User: A histidine on a strand of my target sits in the site my 68-residue minibinder is modelled against. The target is the putative PTS IIA-like nitrogen-regulatory protein PtsN from Alicyclobacillus.

Target sequence: MTILTRDHVCFLDESVATRTDVIRRMVELAFRLGHVDDVDVAVQAVEHREEEGTTGFGKGIAIPHGKSSAVREAALMFARLAKPVDWNSLDGVPVDTVFLILVPEGAHDEHLRLLSKLARKLMHDDFVSALREANAADQLVDTIRGALEE

Starting binder: MKEAIEYLERKGDEEALKVARKLKKYYDRMEEEDFSSDEGFELLDMFLTLGPRASPEGFEYVVNKYLN

In silico complex, binder last:
């Protein structure tokens, strides 16, 4: 199953300076692609999750996620940030690489399985290095899909 | 899950202790290990987000026990 295409990858410039701005921009893209019915509701779900505990994985990577009735289908979005943004990560490193996971209400298993698969890959330095070396959407898609389809 | 929290507490560095405290807060509110509940979902979600780096072995334990 293909979760990520080049349309799900975005590059956010230095004007995007806060965690909330990043999340909103990524949810807006998901809305334009048809994955989300209501941007504000989906953003609130993701922000509510952030309030329970940071989604900053460490190593400059964050995995914001939300379960919401505004999500039509599970979606994985990716953003590279020109300016690192504070995410209150446990290692203190600001974030420049963001995976947004959105799932419909009631999709607990799909959500947890996707999150666990991504988290497992992010523990590996070779995968993290490949993400940092990729500078174009096609490279990022190949790297991420290759890892998640294993 | 209790085993993964205990591992983080024994590891003892500041990052691991922060994760352990957050996970324990959710775990203490559960009357039993019912991971089909909303509380069980929140606990697993939190652990899968924060735990892997602090406890790789605990992460694999949780995934193998509750998601397989």
């Amino acid at each position: 199953m293909t979760i990520l295409t080049r349309d799900h990858v975005c590059f956010l410039d230095e004007s995007v300076a806060t965690r909330t701005d990043v999340i909103r921009r990524m949810v807006e893209l998901a809305f334009r692609l048809g994955h989300v019915d209501d941007v504000d509701v989906a953003v609130q779900a993701v922000e509510h999750r952030e309030e329970e505990g940071t989604t900053g994985f460490g190593k400059g990577i964050a995995i914001p996620h939300g379960k919401s009735s505004a999500v039509r289908e599970a979606a994985l979005m990716f953003a590279r940030l020109a300016k690192p943004v504070d995410w209150n990560s446990l290692d203190g490193v600001p974030v420049d690489t963001v995976f947004l996971i959105l799932v419909p209400e009631g999709a607990h298993d799909e959500h947890l399985r996707l999150l666990s698969k991504l988290a497992r890959k992010l523990m590996h330095d070779d995968f993290v290095s490949a993400l940092r070396e990729a500078n174009a959407a096609d490279q990022l898609v190949d790297t991420i899909r290759g890892a998640l389809e294993e | 899950m209790k085993e993964a929290i205990e591992y983080l507490e024994r590891k003892g560095d500041e990052e691991a202790l922060k994760v352990a405290r957050k996970l324990k807060k959710y775990y203490d509110r559960m009357e039993e290990e019912d991971f089909s509940s909303d509380e069980g979902f929140e606990l697993l979600d939190m652990f899968l987000t924060l735990g892997p780096r602090a406890s790789p072995e605990g992460f694999e334990y949780v995934v193998n026990k509750y998601l397989n």

How do they meet?

Model: Every structure and binding effect here is a computed prediction, not an experimental finding. That histidine is the target's His65. Binder Asp45, on helix 3, hydrogen-bonds to it and forms a salt bridge with target Arg49, which also hydrogen-bonds to binder Thr49. Binder Phe41 rests against target Lys67, and binder Pro52 against target Phe57 and Met123.

User: With that as the parent, what is the expected binding outcome of p.Asp45Leu?

Model: Probably greatly diminished binding. Leucine is similar in size to aspartate but can make neither the salt bridge to target Arg49 nor the hydrogen bond to His65. The mutant has no reliable pose, plausibly because those polar partners go unanswered.

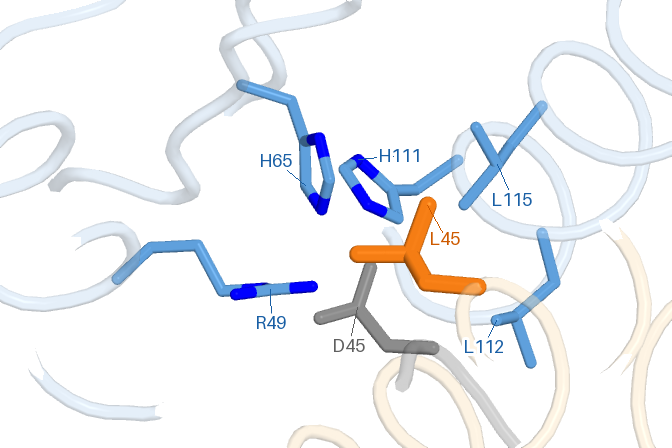
The p.Asp45Leu mutation laid onto the parent's pose, with the old side chain gray, the new one orange, and target residues including Arg49 and His65 blue. Only one of the repeated predictions is pictured each time, with dashes for its possible hydrogen bonds; the discussion ignores those that don't recur across predictions.

User: Describe the binding consequence of p.Glu60Trp.

Model: Decline, predicted to be steep. Binder Glu60, on helix 4, has no steady target contact in this parent, yet with a bulky aromatic there the docking becomes uncertain. The contacts do not explain why.

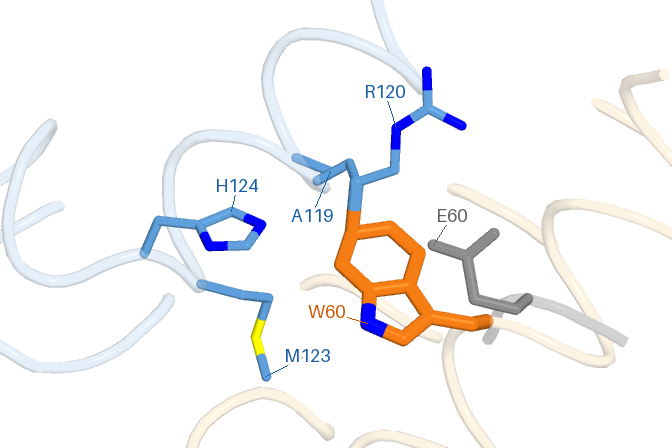
The p.Glu60Trp mutation with target Ala119, Arg120, Met123 and His124.

User: Would the binder bind better or worse after p.Leu50Phe?

Model: Worse, by the prediction. Binder Leu50, on helix 3, has no consistent target partner, and the mutant cannot be placed with confidence. The larger, flat ring may fit poorly, though no lost contact shows this.

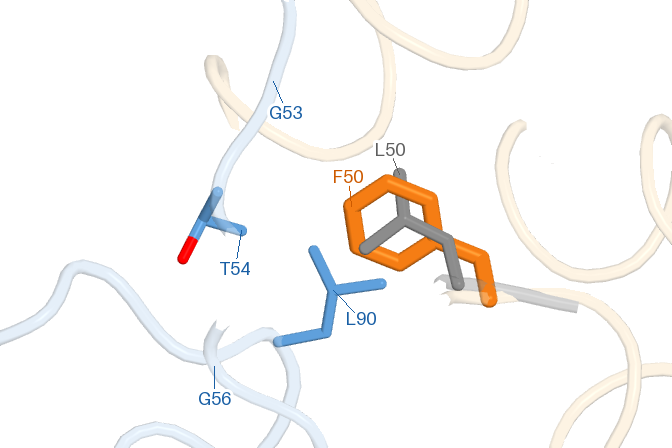
The p.Leu50Phe mutation near target Thr54 and Leu90.

User: Is p.Glu15Arg worth synthesizing if my goal is tighter binding?

Model: Probably not; predicted binding looks unchanged. Neither glutamate nor arginine at this helix 2 position steadily touches the target, which may be why reversing the charge matters little. The starting design remains the parent.

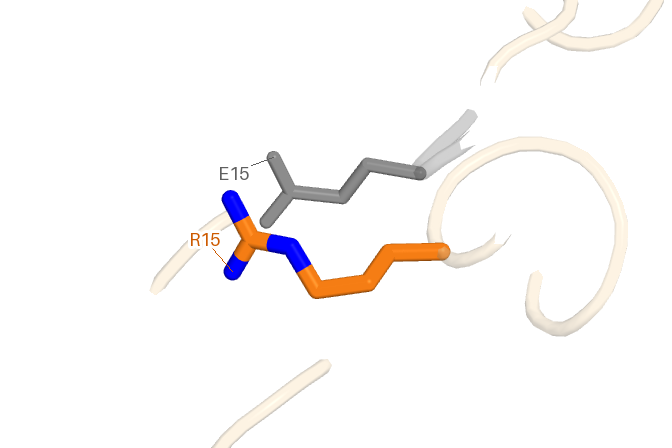
The p.Glu15Arg mutation, with no target residue close enough to draw.

User: What is the expected outcome of p.Thr49Ile?

Model: Improved binding is predicted, and this mutant becomes the parent. Threonine's hydrogen bond to target Arg49 gives way to isoleucine packing against target Thr55, Ile63, His65 and Leu115. Isoleucine keeps the branched shape without the hydroxyl, which likely suits this largely nonpolar patch.

The pose also shifts. Binder Leu50 reaches target Leu90, and binder Arg53 meets target Phe57, though near the like-charged Lys59. Binder Asp45 stops packing against target Arg49, and binder Phe41 leaves target Lys67.

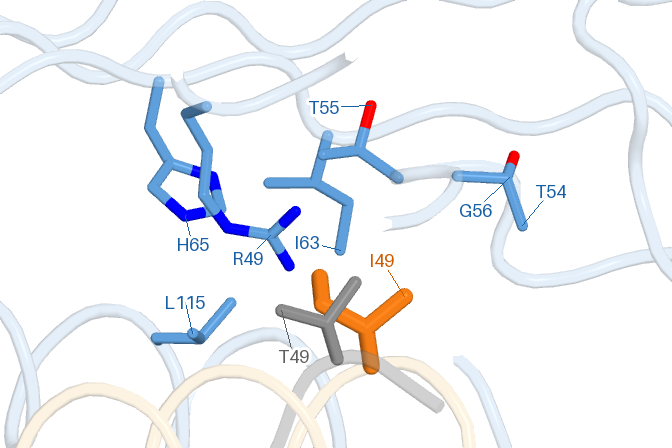
The p.Thr49Ile mutation among target Arg49, Thr55, Ile63, His65 and Leu115.

User: What does p.Glu15Leu do to binding?

Model: Decline, and a large one in the model. The glutamate has no steady target contact to lose, so the contacts leave unexplained why the leucine mutant lacks a dependable pose.

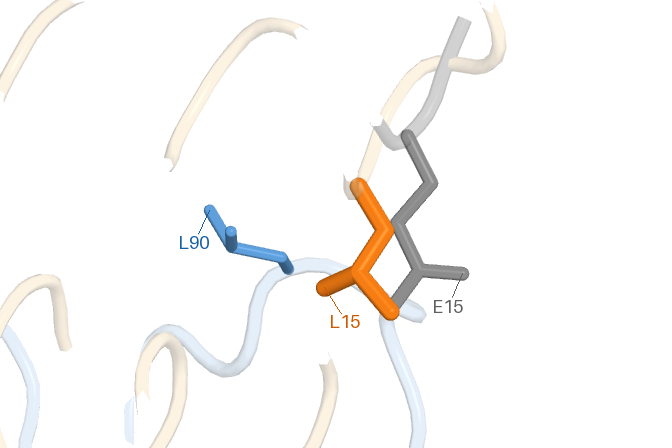
The p.Glu15Leu mutation overlaid on the parent's pose, beside target Leu90.

User: Better or worse after p.Phe41Tyr?

Model: Much worse, the prediction says. In this parent, Phe41 on helix 3 lies against target His108, His111 and Leu112. Tyrosine adds only a hydroxyl, yet no convincing pose emerges, and the cause is unclear.

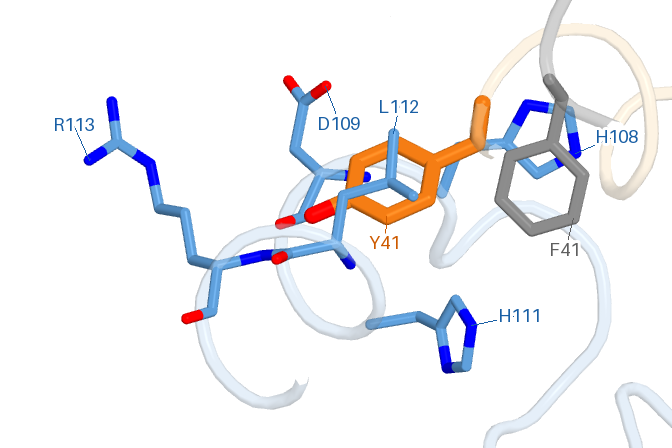
The p.Phe41Tyr mutation overlaid on the parent's pose, with target His108, His111 and Leu112.

User: Is a mutant combining p.Glu15Leu, p.Phe41Tyr and p.Gly51Val worth synthesizing?

Model: Yes, likely worth it: predicted binding improves, and all three mutations enter the parent. Binder Leu15 now touches target Leu90, while binder Tyr41 keeps phenylalanine's three partners. Binder Val51, on helix 3, has no steady target contact, like the glycine before it. Binder Asp45 regains its packing against target Arg49, and binder Arg53 loses a salt bridge with target Asp91.

The first two mutations each fare badly alone, so their effects depend on context. Valine may help by restricting the backbone, but no mutant isolates it, and the credit belongs to the combination.

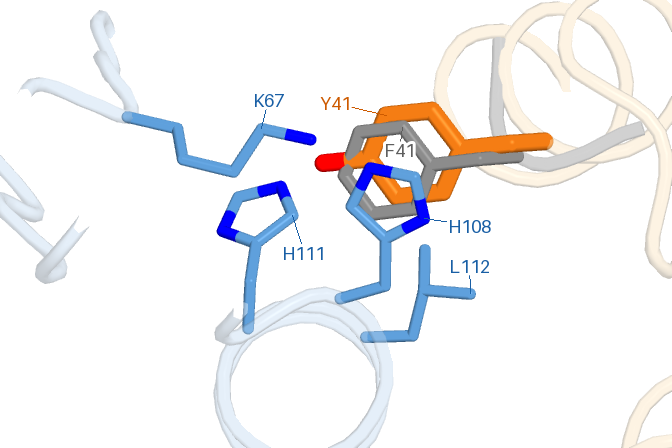
The p.Phe41Tyr mutation in the triple mutant, with target Lys67, His108, His111 and Leu112.

User: What should I expect from p.Asn64Gly?

Model: Probably unchanged binding, as modelled. Binder Asn64, on helix 4, only grazes target Arg120, so glycine gives up little. Elsewhere, binder Pro56 gains contact with target Met123 as binder Leu48 loses target Leu112. The parent stays.

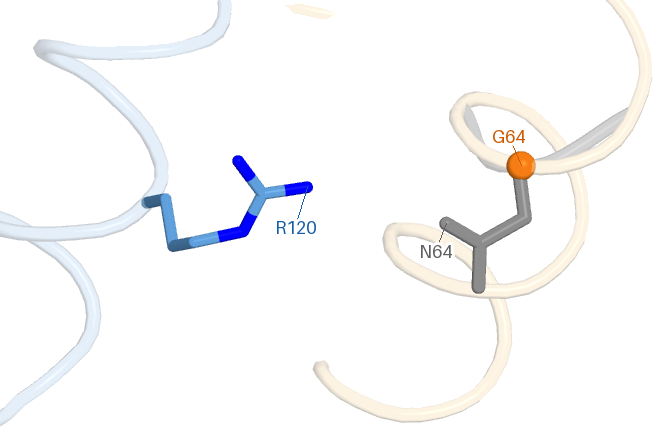
The p.Asn64Gly mutation near target Arg120.

User: Give me a verdict on the effect of p.Pro52Ile.

Model: Decline, expected to be severe. Binder Pro52 sits in the loop after helix 3, against target Phe57 and Met123. Isoleucine is also nonpolar, but the mutant finds no trustworthy pose, suggesting that proline's compact ring or its constraint on the backbone matters.

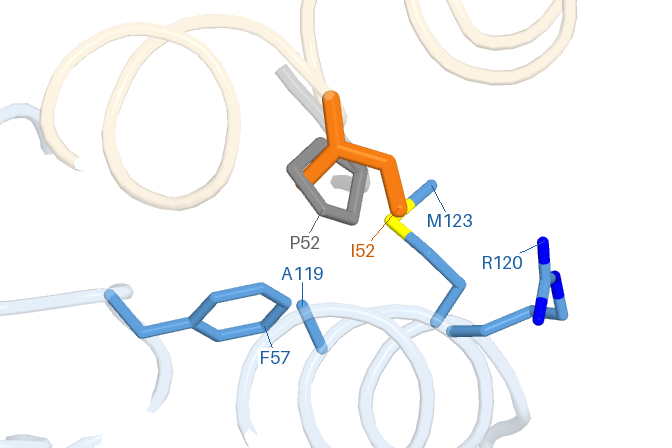
The p.Pro52Ile mutation with target Phe57, Ala119, Arg120 and Met123.

User: Would binding be better or worse after p.Glu42Leu?

Model: Neither; it is predicted to be similar, so the parent is kept. Binder Glu42, on helix 3, lies near the like-charged target Glu52. Leucine removes that pairing and packs against target Arg49 and Glu52, while binder Tyr41 gains a hydrogen bond to target His111. However, binder Met46 and Leu48 lose touch with target Gly53 and Leu112 respectively, perhaps cancelling the gains.

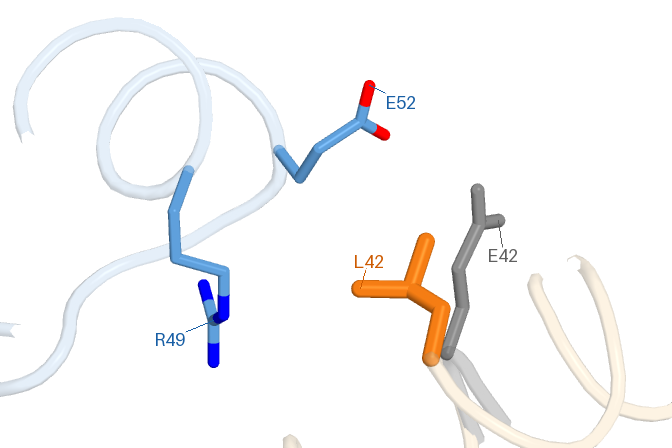
The p.Glu42Leu mutation beside target Arg49 and Glu52.

User: For tighter binding, is it worth making p.Arg29Lys, p.Ile49Met and p.Arg53Trp together?

Model: No, that mutant is expected to bind far worse. In the parent, Arg29 on helix 2 forms a salt bridge with target Glu52, and binder Ile49 covers the patch around target Ile63. Binder Arg53, in the loop, lies along target Phe57, Gly58 and Lys59, hydrogen-bonds to the backbone of Leu122 and Met123, and pairs with Asp125.

The mutant has no reliable pose. Tryptophan cannot reproduce arginine's charged network, and methionine is more flexible than isoleucine, but no single mutation can be blamed.

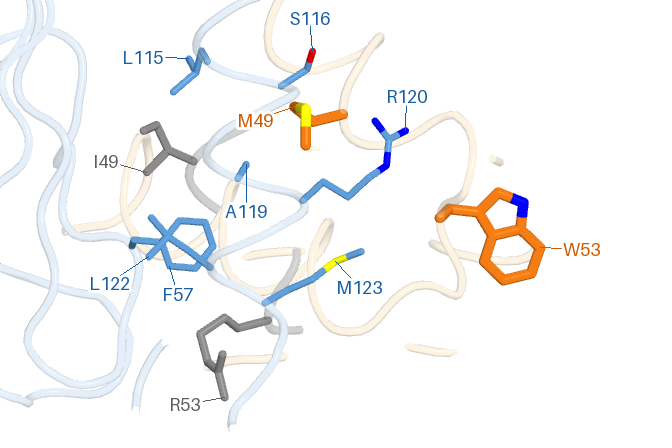
The p.Arg53Trp and p.Ile49Met mutations laid onto the parent's pose, with target Phe57, Leu115, Leu122 and Met123.

User: What is the expected binding outcome of p.Leu50Gln?

Model: Sharply diminished binding is predicted. Binder Leu50 nestles against target Leu90, whereas glutamine only brushes it and Thr54. The pose moves, separating binder Tyr41 from target His111 and binder Arg53 from target Phe57. Taken with the phenylalanine mutant, this suggests that both leucine's shape and its nonpolar character count.

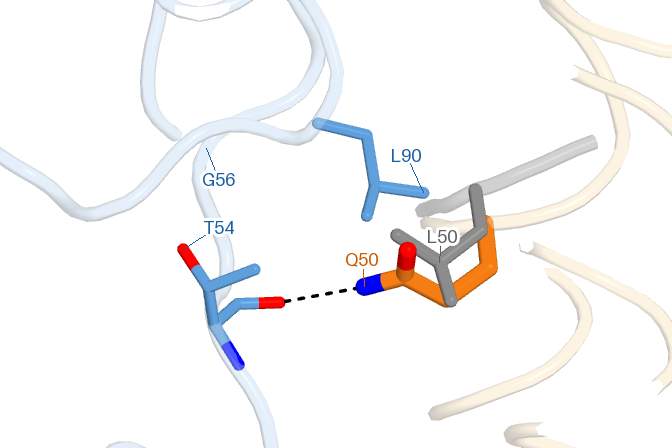
The p.Leu50Gln mutation with target Thr54, Gly56 and Leu90.

User: Sum up p.Leu44His, p.Leu50Ile and p.Glu60Ser combined.

Model: Decline, computed to be large. The parent's Leu44, on helix 3, touches target Leu112, its Leu50 touches target Leu90, and its Glu60 now forms a salt bridge with target Arg120. The mutations make one nonpolar side chain polar, reshape another and remove a charge. The docking becomes uncertain, and any of them could contribute.

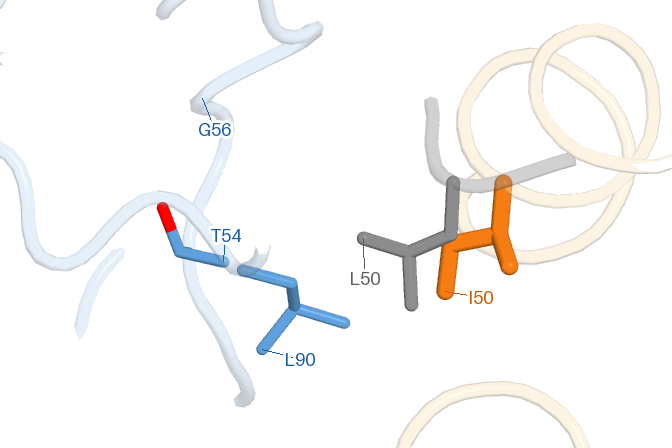
The p.Leu50Ile mutation laid onto the parent's pose, near target Thr54, Gly56 and Leu90.

User: Would the binder do better or worse with p.Gly58Ala?

Model: Better, according to the prediction, and this mutant becomes the parent. Neither residue at this helix 4 position steadily contacts the target. Elsewhere, binder Pro56 gains target Met123 and binder Leu48 loses target Leu112, but the same exchange brings no benefit with p.Asn64Gly. Alanine favors helices more than glycine does, so a steadier helix is a plausible explanation.

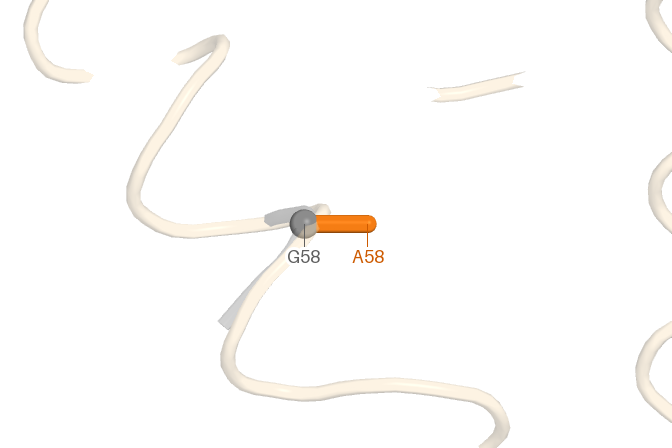
The p.Gly58Ala mutation, with no target residue near enough to show.

User: What outcome is expected for p.Glu60Ile?

Model: Probably much weaker binding. Binder Glu60 pairs with target Arg120 and leans on Met123, and isoleucine keeps neither contact. Binder Pro56 also loses target Met123, while binder Leu15 and Lys22 lose target Leu90. The missing salt bridge may contribute, but tryptophan also fares badly in a parent without that bridge, so glutamate may have a further role.

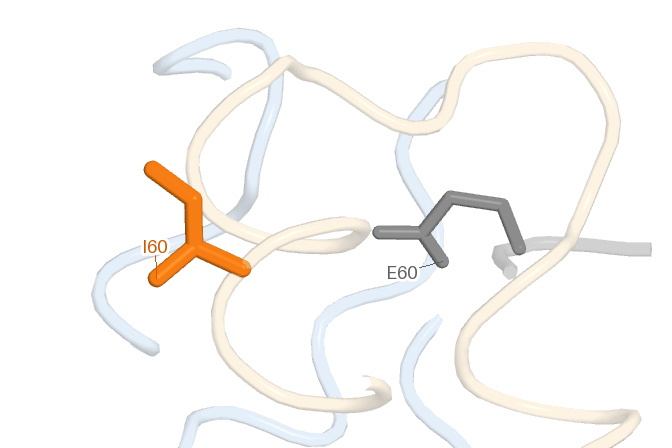
The p.Glu60Ile mutation, with no target residue within drawing range.

User: What is the binding consequence of p.Tyr41Met?

Model: None, to judge by the prediction, and the parent stands. Methionine keeps tyrosine's contacts with target His108 and Leu112 and trades His111 for Asp109. Binder Leu67 also gains a backbone hydrogen bond to target Arg113. An aromatic ring seems dispensable in this parent.

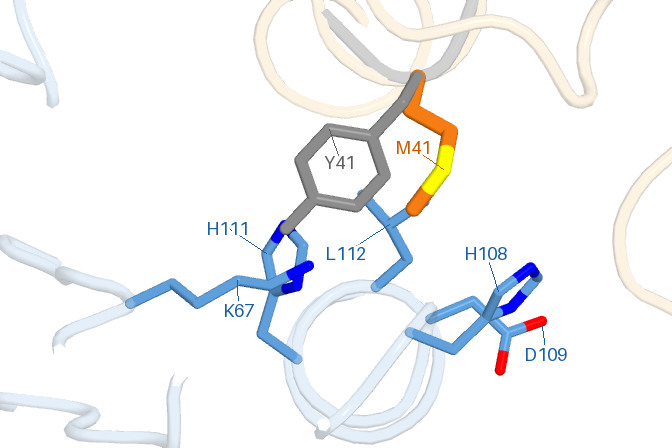
The p.Tyr41Met mutation among target His108, Asp109, His111 and Leu112.

User: Is binding better or worse with p.Asp45Tyr?

Model: Neither; modelled binding is similar, so the mutation is not carried forward. The salt bridge to target Arg49 and hydrogen bond to His65 go, but tyrosine hydrogen-bonds to the backbone of target Ile63 and packs against His65, Ile101, Leu112 and Leu115.

Binder Arg29 and Asp38 gain salt bridges with target Glu52 and Lys67 respectively, and binder Tyr41 hydrogen-bonds to target His111 while leaving His108. Binder Met46 loses target Gly53, and binder Ile49 loses target His65. Unlike leucine, tried in an earlier parent, tyrosine still offers a polar group, which may be why it is tolerated.

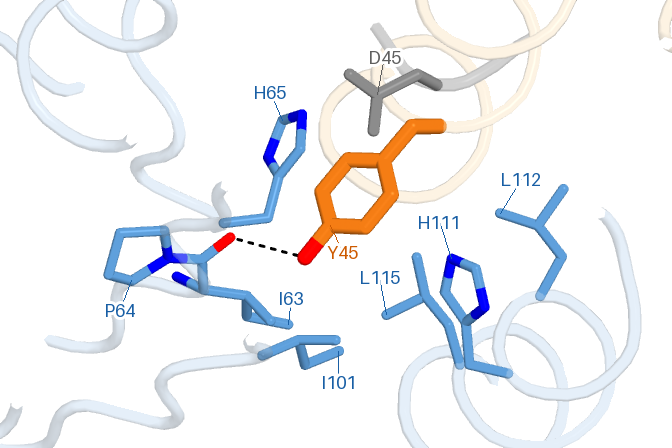
The p.Asp45Tyr mutation with target Ile63, His65, Ile101, Leu112 and Leu115.

User: Is p.Leu48Asn worth synthesizing for tighter binding?

Model: No, it is predicted to bind far worse. Binder Leu48, on helix 3, rests against target Leu115 and Ser116. Asparagine instead meets target Thr55, Ile63 and His65 in a shifted pose, with binder Tyr41 parting from target His111 and binder Glu42 moving away from target Glu52. A small amide is probably a poor substitute for leucine's nonpolar surface.

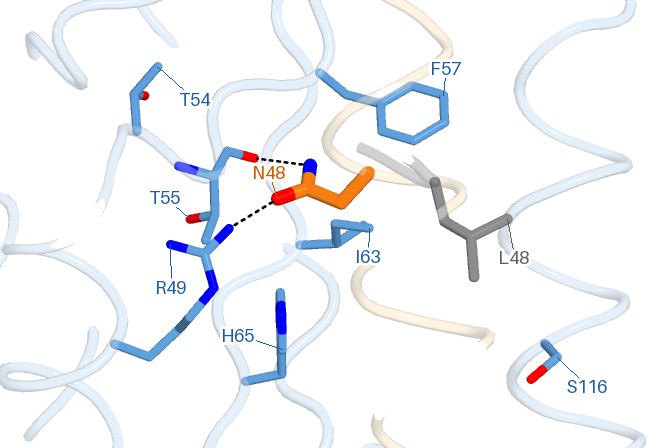
The p.Leu48Asn mutation with target Thr55, Ile63, His65 and Ser116.

User: Which design comes out best, and what does this target want from a binder?

Model: The best carries p.Glu15Leu, p.Phe41Tyr, p.Thr49Ile, p.Gly51Val and p.Gly58Ala. It is predicted to bind far better than the start, with a confidently modelled interface.

Final binder: MKEAIEYLERKGDELALKVARKLKKYYDRMEEEDFSSDEGYELLDMFLILVPRASPEAFEYVVNKYLN

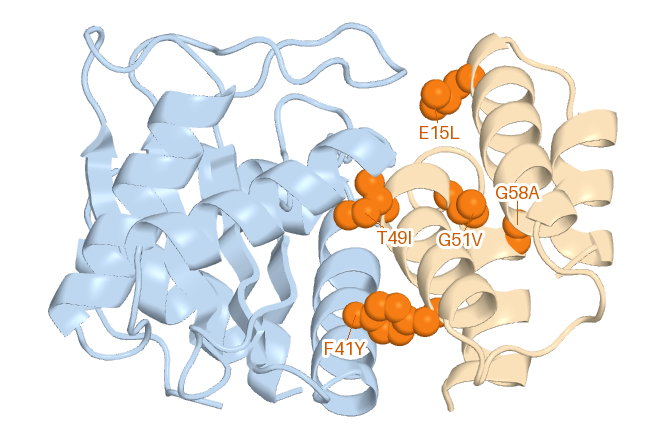
The whole final complex, with the target pale blue, the binder pale orange, and side chains that differ from the start as orange spheres.

The predictions favor a nonpolar face on binder helix 3: Ile49 against target Thr55, Ile63, His65 and Leu115, binder Leu48 against target Leu115 and Ser116, and binder Leu50 against target Leu90. Beside target His65, binder position 45 seems to need a hydrogen-bonding side chain, either aspartate or tyrosine. Binder position 41 accepts tyrosine or methionine against target His108 and Leu112 in the final background.

Beyond that helix, they favor keeping binder Pro52 against target Phe57 and Met123, and binder Glu60 opposite target Arg120. Binder Arg53 pairs with target Asp125, although it is never changed alone. Alanine is preferred to glycine at binder position 58, and binder Leu15, Tyr41 and Val51 are supported as a set.

The predictions argue against polar amides at binder positions 48 and 50, phenylalanine at 50, leucine at 45, isoleucine at 52, and bulky nonpolar residues at 60.